The target is an MmcQ/YjbR family DNA-binding protein from Bacteroidota.

Target sequence: MSSNDNFRQIALSFAETTEVPHFEKHAFRSNKKIFATLIEESGLGVALLSQAEQYIFCKTDEKNIYPVPNKWGLKGATYLIVKNISKKLLKEILETAYQLSLQPAPAKSK

Starting nanobody, numbered sequentially along the chain: DVQLQESGGGLVQAGGSLRLSCAASGSILDMDILGWWRQAPGKEREFVARILGMRETELADSVKGRFTISIDSAENTLALQMNRLKPEDTAVYYCFAQGFSSYWGQGTQVTVSS

Structure prediction before any mutation:
């Protein structure tokens, strides 16, 4: 089973999670919020984490887990080089992003 | 809407070098994939080189060891250094970026004479 298949299976294992096409990406959504995306051809993933969780996970493997280098990365969007991340760590990251998606939306965005 | 503009194409003798550049109207830091594809006359467009997540480089087997892809985030440009060029490298070279949407440049002609 490929690392991309692992990503997809883990993301879809969470309750009420659906996969939706988004241009050339696959987005994984729960509670009307996208919590992760995958460019399946390349194995480049993104997890939407809090800033605190992003910091912790990035410290685990800075080569393969790192902030997106733009304003979304400053808010917690995190690149994952999926083929180089263990299935166990990938599940921890994706579950964390999923749990964040269950929280109520902020009252207003900046 | 991001616009991509290639430069650096031209005519070169086999064994020579060219450096292609691609300027973007929007920030390349917003792109998940940046790369180069090419199309020779009578052939389908083919992958040449790409950078994933601003870090991971991939090259087509036919150009490994001869071509180098790079990003200059300060200049907001993508580059392709092409060394030891062969007549088979003759093609229109297209800059490609994928972020929220996919964007293609207009192409720049590279002609390698024997």
């Amino acid at each position: 089973m490929s690392s991309n298949d692992n990503f997809r299976q883990i993301a879809l294992s969470f309750a009420e999670t659906t996969e939706v096409p988004h241009f050339e990406k696959h987005a994984f959504r729960s509670n009307k919020k996208i919590f992760a995306t995958l460019i399946e051809e390349s194995g480049l993933g993104v997890a939407l984490l809090s800033q605190a969780e992003q910091y912790i996970f990035c410290k685990t493997d800075e080569k393969n887990i790192y902030p997106v280098p733009n304003k979304w990365g400053l808010k917690g969007a995190t690149y994952l080089i999926v083929k180089n991340i263990s299935k166990k760590l990938l599940k921890e990251i994706l579950e964390t992003a999923y749990q964040l998606s269950l929280q109520p939306a902020p009252a207003k965005s900046k | 809407d991001v616009q991509l503009q290639e430069s650096g194409g031209g005519l070169v003798q086999a064994g020579g070098s060219l450096r292609l550049s691609c300027a973007a109207s929007g920030s390349i830091l917003d792109m998940d994939i940046l790369g180069w594809w090419r199309q020779a006359p009578g052939k389908e467009r083919e992958f040449v080189a790409r950078i994933l997540g601003m870090r991971e480089t991939e090259l087509a087997d036919s150009v490994k060891g001869r071509f180098t892809i790079s990003i200059d985030s300060a200049e907001n440009t993508l580059a392709l250094q092409m060394n030891r060029l062969k007549p088979e490298d003759t093609a229109v070279y297209y800059c490609f970026a994928q972020g929220f949407s996919s964007y293609w440049g207009q192409g720049t002609q590279v002609t390698v004479s024997s």

All structures and effects on binding here are computed rather than measured, so they may not hold up in an experiment.

L29F+S102N is predicted to strengthen binding over the starting nanobody. In CDR1, L29 only grazes target P69 and N70, whereas F29 rests against the proline and makes a backbone hydrogen bond to the asparagine. In CDR3, N102 gives up the serine's hydrogen bond to target E24, while binder F100 trades packing against target F23 for a backbone hydrogen bond to target H22. Aromatic rings pair well with proline, which may explain the gain, though neither substitution is tested alone. This becomes the working design.

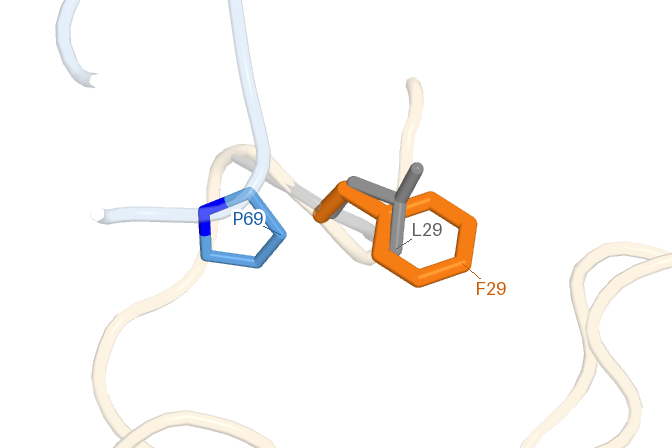
L29F beside target P69, with the old side chain in gray, the new one in orange and the target in blue. Each close-up shows one of several predicted models, with close polar atoms joined by dashes; the discussion ignores those that don't recur across predictions.

With G53A, computed binding goes down, and the working design keeps its glycine. This CDR2 residue makes a backbone hydrogen bond to target Y66. Alanine retains it and adds packing against target L44, Y66 and Y79. Extra contact is not necessarily useful: the methyl group may crowd a close fit, or the loop may need a backbone shape that glycine adopts more easily.

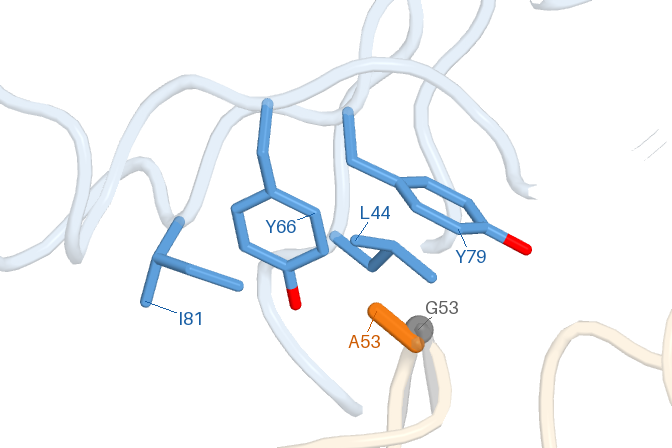
G53A among target L44, Y66, Y79 and I81.

I33L+G53V+R55K+G99S is expected to be a much weaker binder and is dropped. In the working design, I33 lies against target I39, G53 and R55 both engage target Y66, R55 also hydrogen bonds to the backbone of target E62, and G99 brushes target K25. The variant cannot be placed reliably, so its contacts are unknown. The alanine result makes valine at 53 a suspect, but any of the substitutions could contribute.

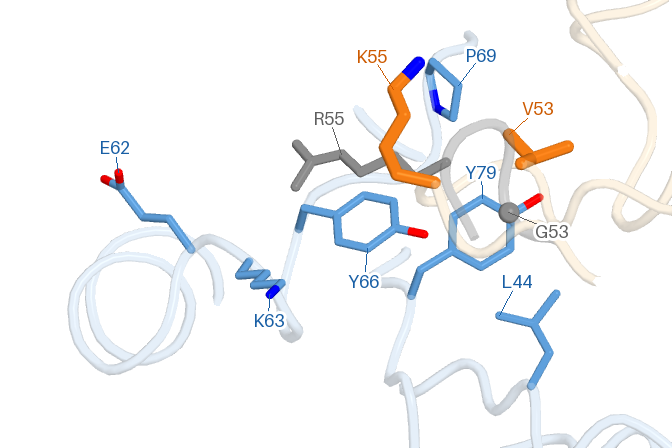
G53V and R55K overlaid on the working design's pose, near target L44, E62, K63, Y66 and Y79.

For D32S+R50S+G53Q+R55K, predicted affinity is far lower, and nothing is carried forward. Binder D32 normally forms a salt bridge with target K25, packs against target I39 and Y79, and hydrogen bonds to that tyrosine. Serine lacks both its charge and its reach. The other substitutions alter CDR2 where it meets target S42, E62 and Y66. With no dependable pose for the variant, these effects cannot be separated.

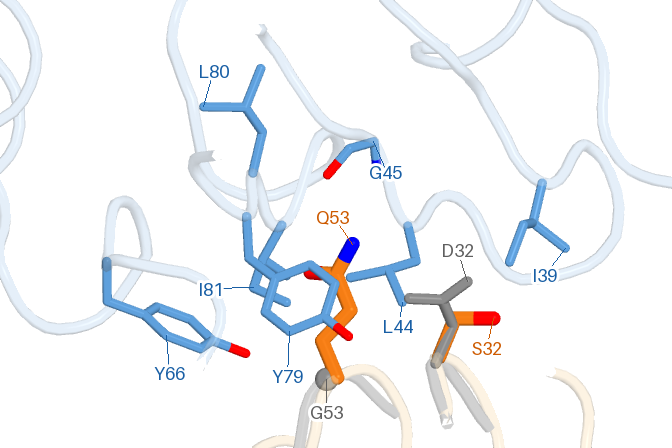
D32S and G53Q overlaid on the working design's pose, near target I39, L44, Y66, Y79 and I81.

G99T is expected to reduce affinity, so G99 stays. Either residue at this CDR3 position makes only glancing contact with target K25, and binder Q98 even gains packing against target I39. The contacts do not explain the decline, although a branched side chain might restrict the loop's shape.

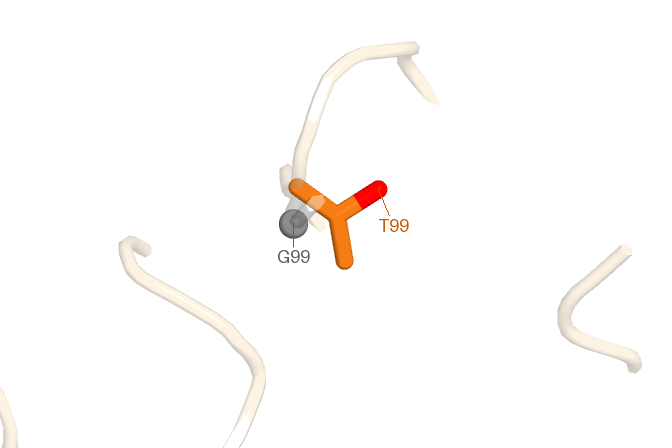
G99T, with no target residue near enough to be drawn.

G53V on its own is predicted to weaken binding greatly and is not kept. Where glycine makes its backbone hydrogen bond to target Y66, valine yields no trustworthy bound arrangement. It fares worse than alanine, as one would expect if space is tight. This substitution could also be enough to account for the loss in I33L+G53V+R55K+G99S, though that does not clear the other three.

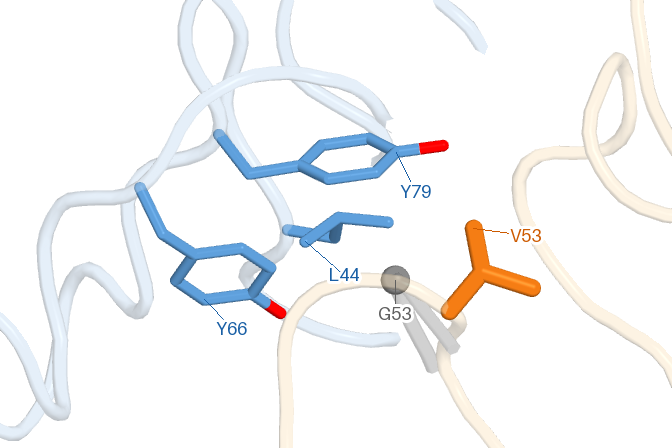
G53V overlaid on the working design's pose, beside target L44, Y66 and Y79.

With G53Y, computed binding goes down sharply, and glycine again stays. An aromatic ring might seem a natural partner for target Y66 and Y79, but the variant has no reliable pose. The likely reading is that the binder's backbone approaches the target too closely here to leave room for a ring.

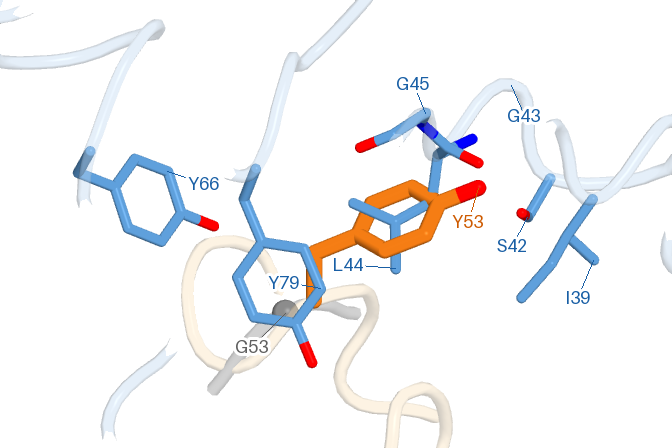
G53Y overlaid on the working design's pose, among target I39, S42, L44, Y66 and Y79.

F29P+L52E is expected to reduce affinity substantially and is set aside. Proline removes the ring that sits on target P69 and constrains a backbone that hydrogen bonds to target N70. Glutamate puts a charge where binder L52 packs against target S42, near the hydrophobic target L44. Either could be costly, and the modelled complex is too uncertain to say which.

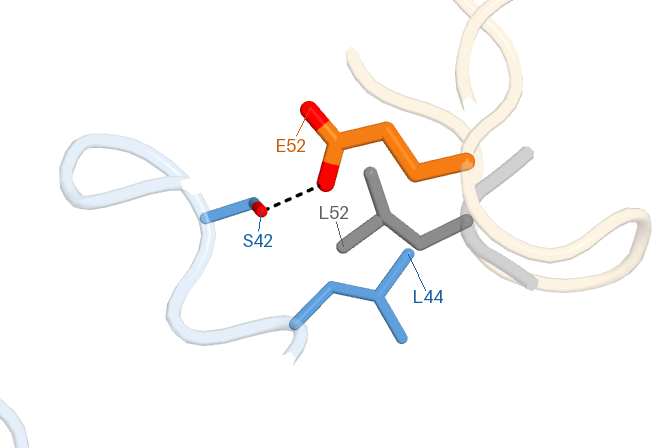
L52E beside target S42 and L44.

Predicted affinity is higher for I33V+L52I+M54F+F100M, which becomes the working design. I52 keeps the leucine's contact with target S42 and also reaches target L44, while F54 takes over the methionine's packing against target P69. Other contacts loosen: V33 only skims target I39, M100 loses the backbone hydrogen bond to target H22, and binder R50 eases off target S42. Binder Q98, meanwhile, gains packing against target I39. A better hydrophobic fit in CDR2 plausibly outweighs the losses, but the credit belongs to the set.

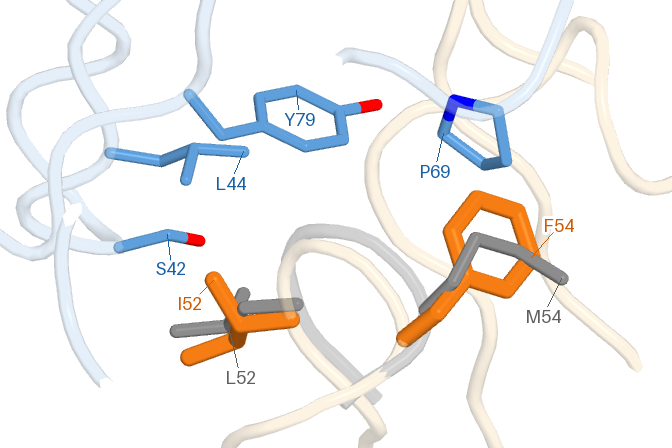
L52I and M54F with target S42, L44, P69 and Y79.

D32N+N102Q is predicted to weaken binding and is not adopted. N32 preserves the packing against target I39 and Y79 and the hydrogen bond to the tyrosine, but a neutral amide cannot form the salt bridge with target K25. Binder N102, which hydrogen bonds to target E24 in the current working design, becomes a glutamine that hardly meets it. Both lost polar interactions could matter.

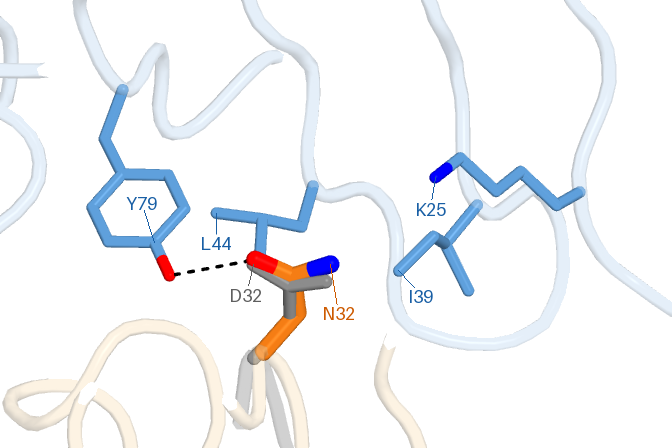
D32N with target K25, I39, L44 and Y79.

D32I+R50W+F54V+E56D is expected to be a far weaker binder, leaving the working design unchanged. It removes the charge facing target K25, puts a bulky ring near target E41 and S42, and shortens the side chains resting on target P69 and I81. No credible pose emerges, so the loss cannot be traced to a particular contact.

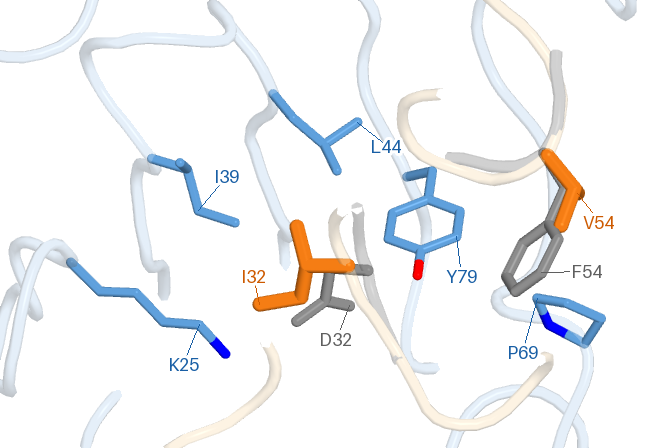
D32I and F54V overlaid on the working design's pose, near target K25, I39, L44, P69 and Y79.

With R50I, predicted affinity is much lower, so arginine stays. R50 has only marginal contact with target E41 and S42, and isoleucine makes no consistent contact at all. That small difference does not explain so large a drop. Arginine may provide a longer-range attraction to the acidic target E41, or it may help support CDR2.

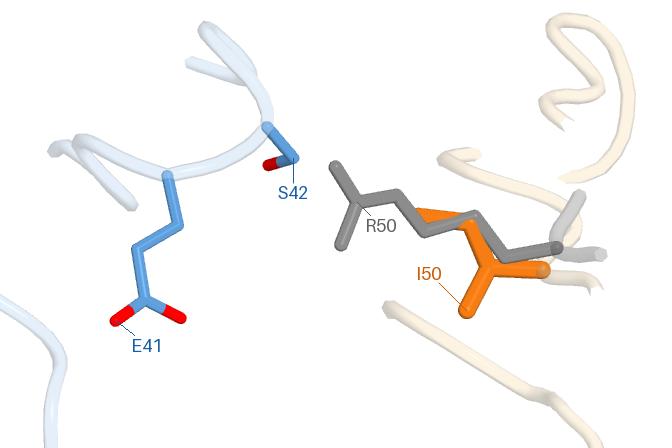
R50I near target E41 and S42.

R55W+Q98F sends computed binding steeply down and is discarded. R55 lies along target Y66 and hydrogen bonds to the backbone of target E62, while Q98 rests against target I39. The aromatic replacements give no reliable complex. Tryptophan probably cannot match arginine's flexible reach to the backbone, though phenylalanine at 98 may share the blame.

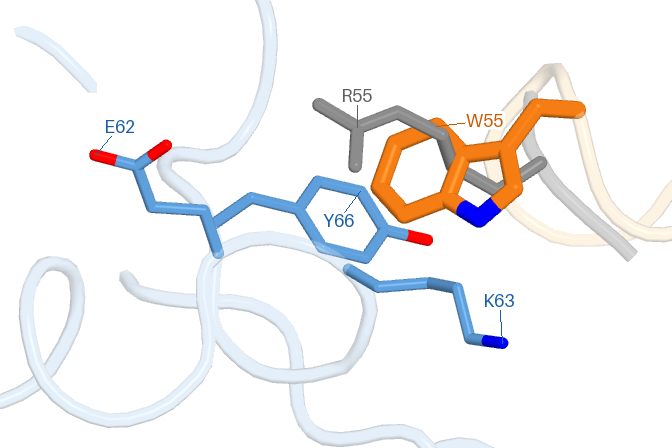
R55W overlaid on the working design's pose, beside target E62, K63 and Y66.

F29D+I52L is predicted to weaken binding markedly and is not retained. D29 loses both the packing against target P69 and the backbone hydrogen bond to target N70. L52 still contacts target S42 and L44, and binder R50 regains packing against that serine. Since leucine at 52 is also present in earlier working designs, position 29 is the likelier cause, although it is not isolated here.

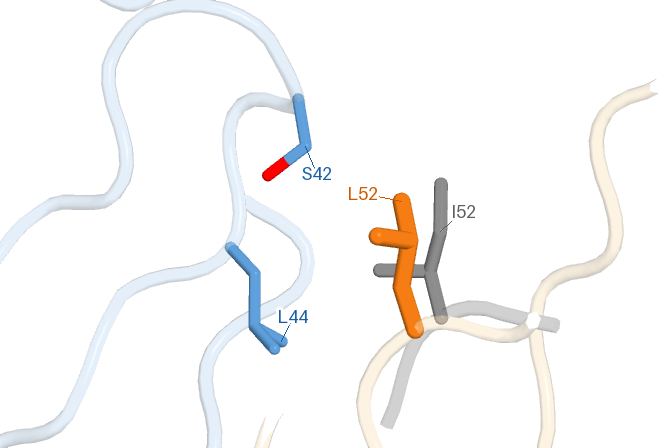
I52L beside target S42 and L44.

E56V is expected to enhance affinity, and it joins the working design. Both side chains at this CDR2 position pack against target I81, so the partner stays the same while the chemistry changes. Valine offers a hydrophobic surface to a hydrophobic residue, and it probably avoids the cost of partly stripping water from a carboxylate.

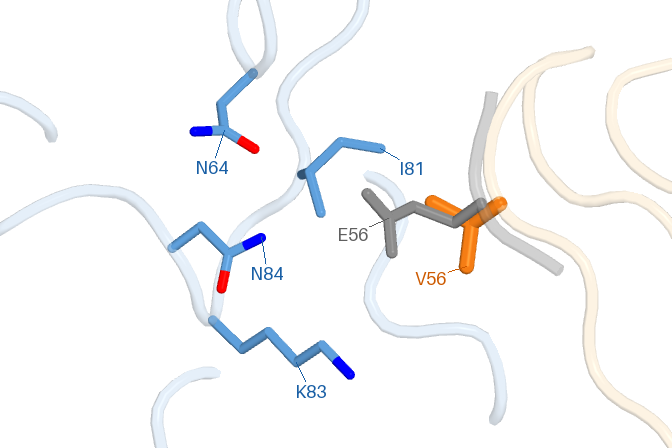
E56V with target N64, I81, K83 and N84.

For D30H+G53Y+F54M+V56Q, computed binding goes down a long way, and none of the substitutions is kept. In the working design, D30 hydrogen bonds to target N70, G53 does so to target Y66, F54 now packs against target P69 and Y79, and V56 meets target I81. The variant's placement is too uncertain to compare. G53Y alone already causes a large predicted loss, so this says little about the other three.

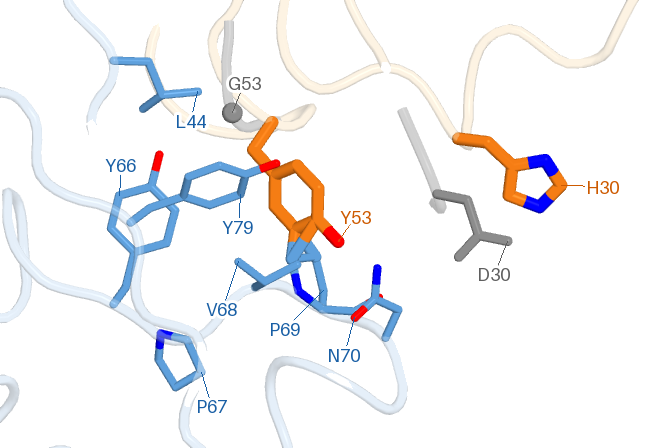
G53Y and D30H near target L44, Y66, P69, N70 and Y79.

F29V+R55L+G99E+S101G is expected to reduce affinity greatly and is also left behind. Valine shrinks the side chain on target P69, and leucine cannot make the hydrogen bonds that R55 now forms with the backbone of target E62 and K63. G99 only brushes target K25 and S101 has no stable contact, but changing them could reshape CDR3. Without a dependable pose, these remain possibilities.

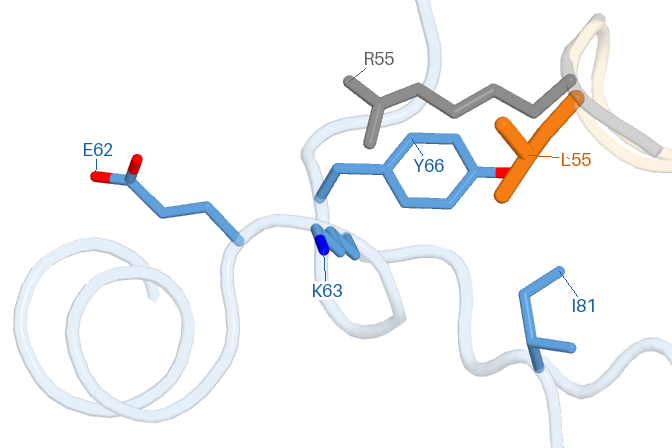
R55L overlaid on the working design's pose, near target E62, K63, Y66 and I81.

D32F is expected to be a much weaker binder, so aspartate stays. The ring packs against target K25, I39 and Y79, but the salt bridge to the lysine and the hydrogen bond to the tyrosine are gone. Packing apparently cannot replace them. This fits the milder decline of D32N+N102Q, which keeps the hydrogen bond to target Y79.

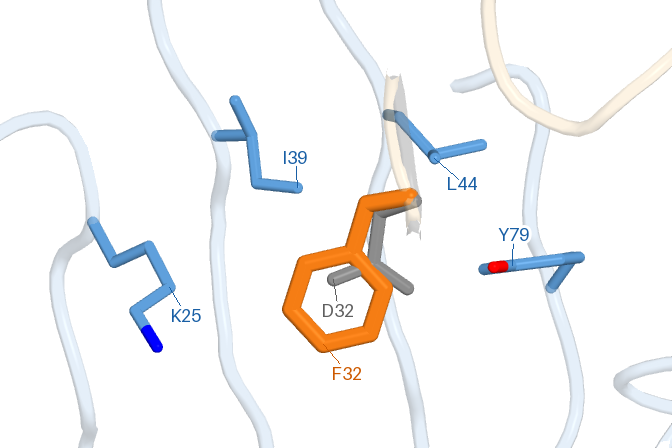
D32F with target K25, I39, L44 and Y79.

The best design overall is L29F+I33V+L52I+M54F+E56V+F100M+S102N. Its predicted affinity is far higher than the starting nanobody's, and its interface is modelled with moderate confidence.

Final sequence: DVQLQESGGGLVQAGGSLRLSCAASGSIFDMDVLGWWRQAPGKEREFVARIIGFRVTELADSVKGRFTISIDSAENTLALQMNRLKPEDTAVYYCFAQGMSNYWGQGTQVTVSS

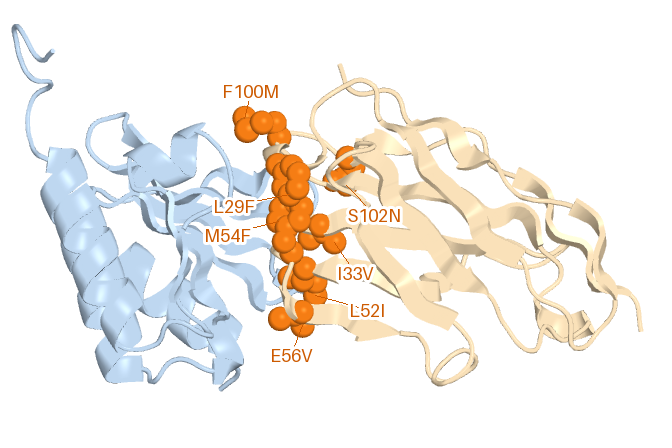
The whole final complex, with the target in pale blue, the binder in pale orange and the side chains that differ from the start as orange spheres.

Against this target, the predictions favor an interface carried mainly by CDR1 and CDR2. Its hydrophobic part uses F29 and F54 against target P69, with F54 also reaching target Y79, along with I52 against target S42 and L44 and V56 against target I81. Aromatic rings appear to suit positions 29 and 54, and branched aliphatic side chains 52 and 56, though only the benefit of V56 is shown on its own.

The favored polar residues are all there from the start. Binder D32 supplies a carboxylate for target K25 and Y79, and R50 a positive charge that forms a salt bridge with target E41 in the final model. R55 reaches the backbone of target E62 and K63, and D30 hydrogen bonds to target N70, although neither is ever changed alone. CDR3 makes less contact, chiefly through Q98 against target I39, and prefers glycine to threonine at 99.

The predictions argue against hydrophobic replacements at binder positions 32 and 50 and, less directly, against acidic residues at 29 or 52. Most consistently, they favor glycine at 53, next to target Y66, where even alanine lowers predicted affinity and the larger side chains tried lower it much further.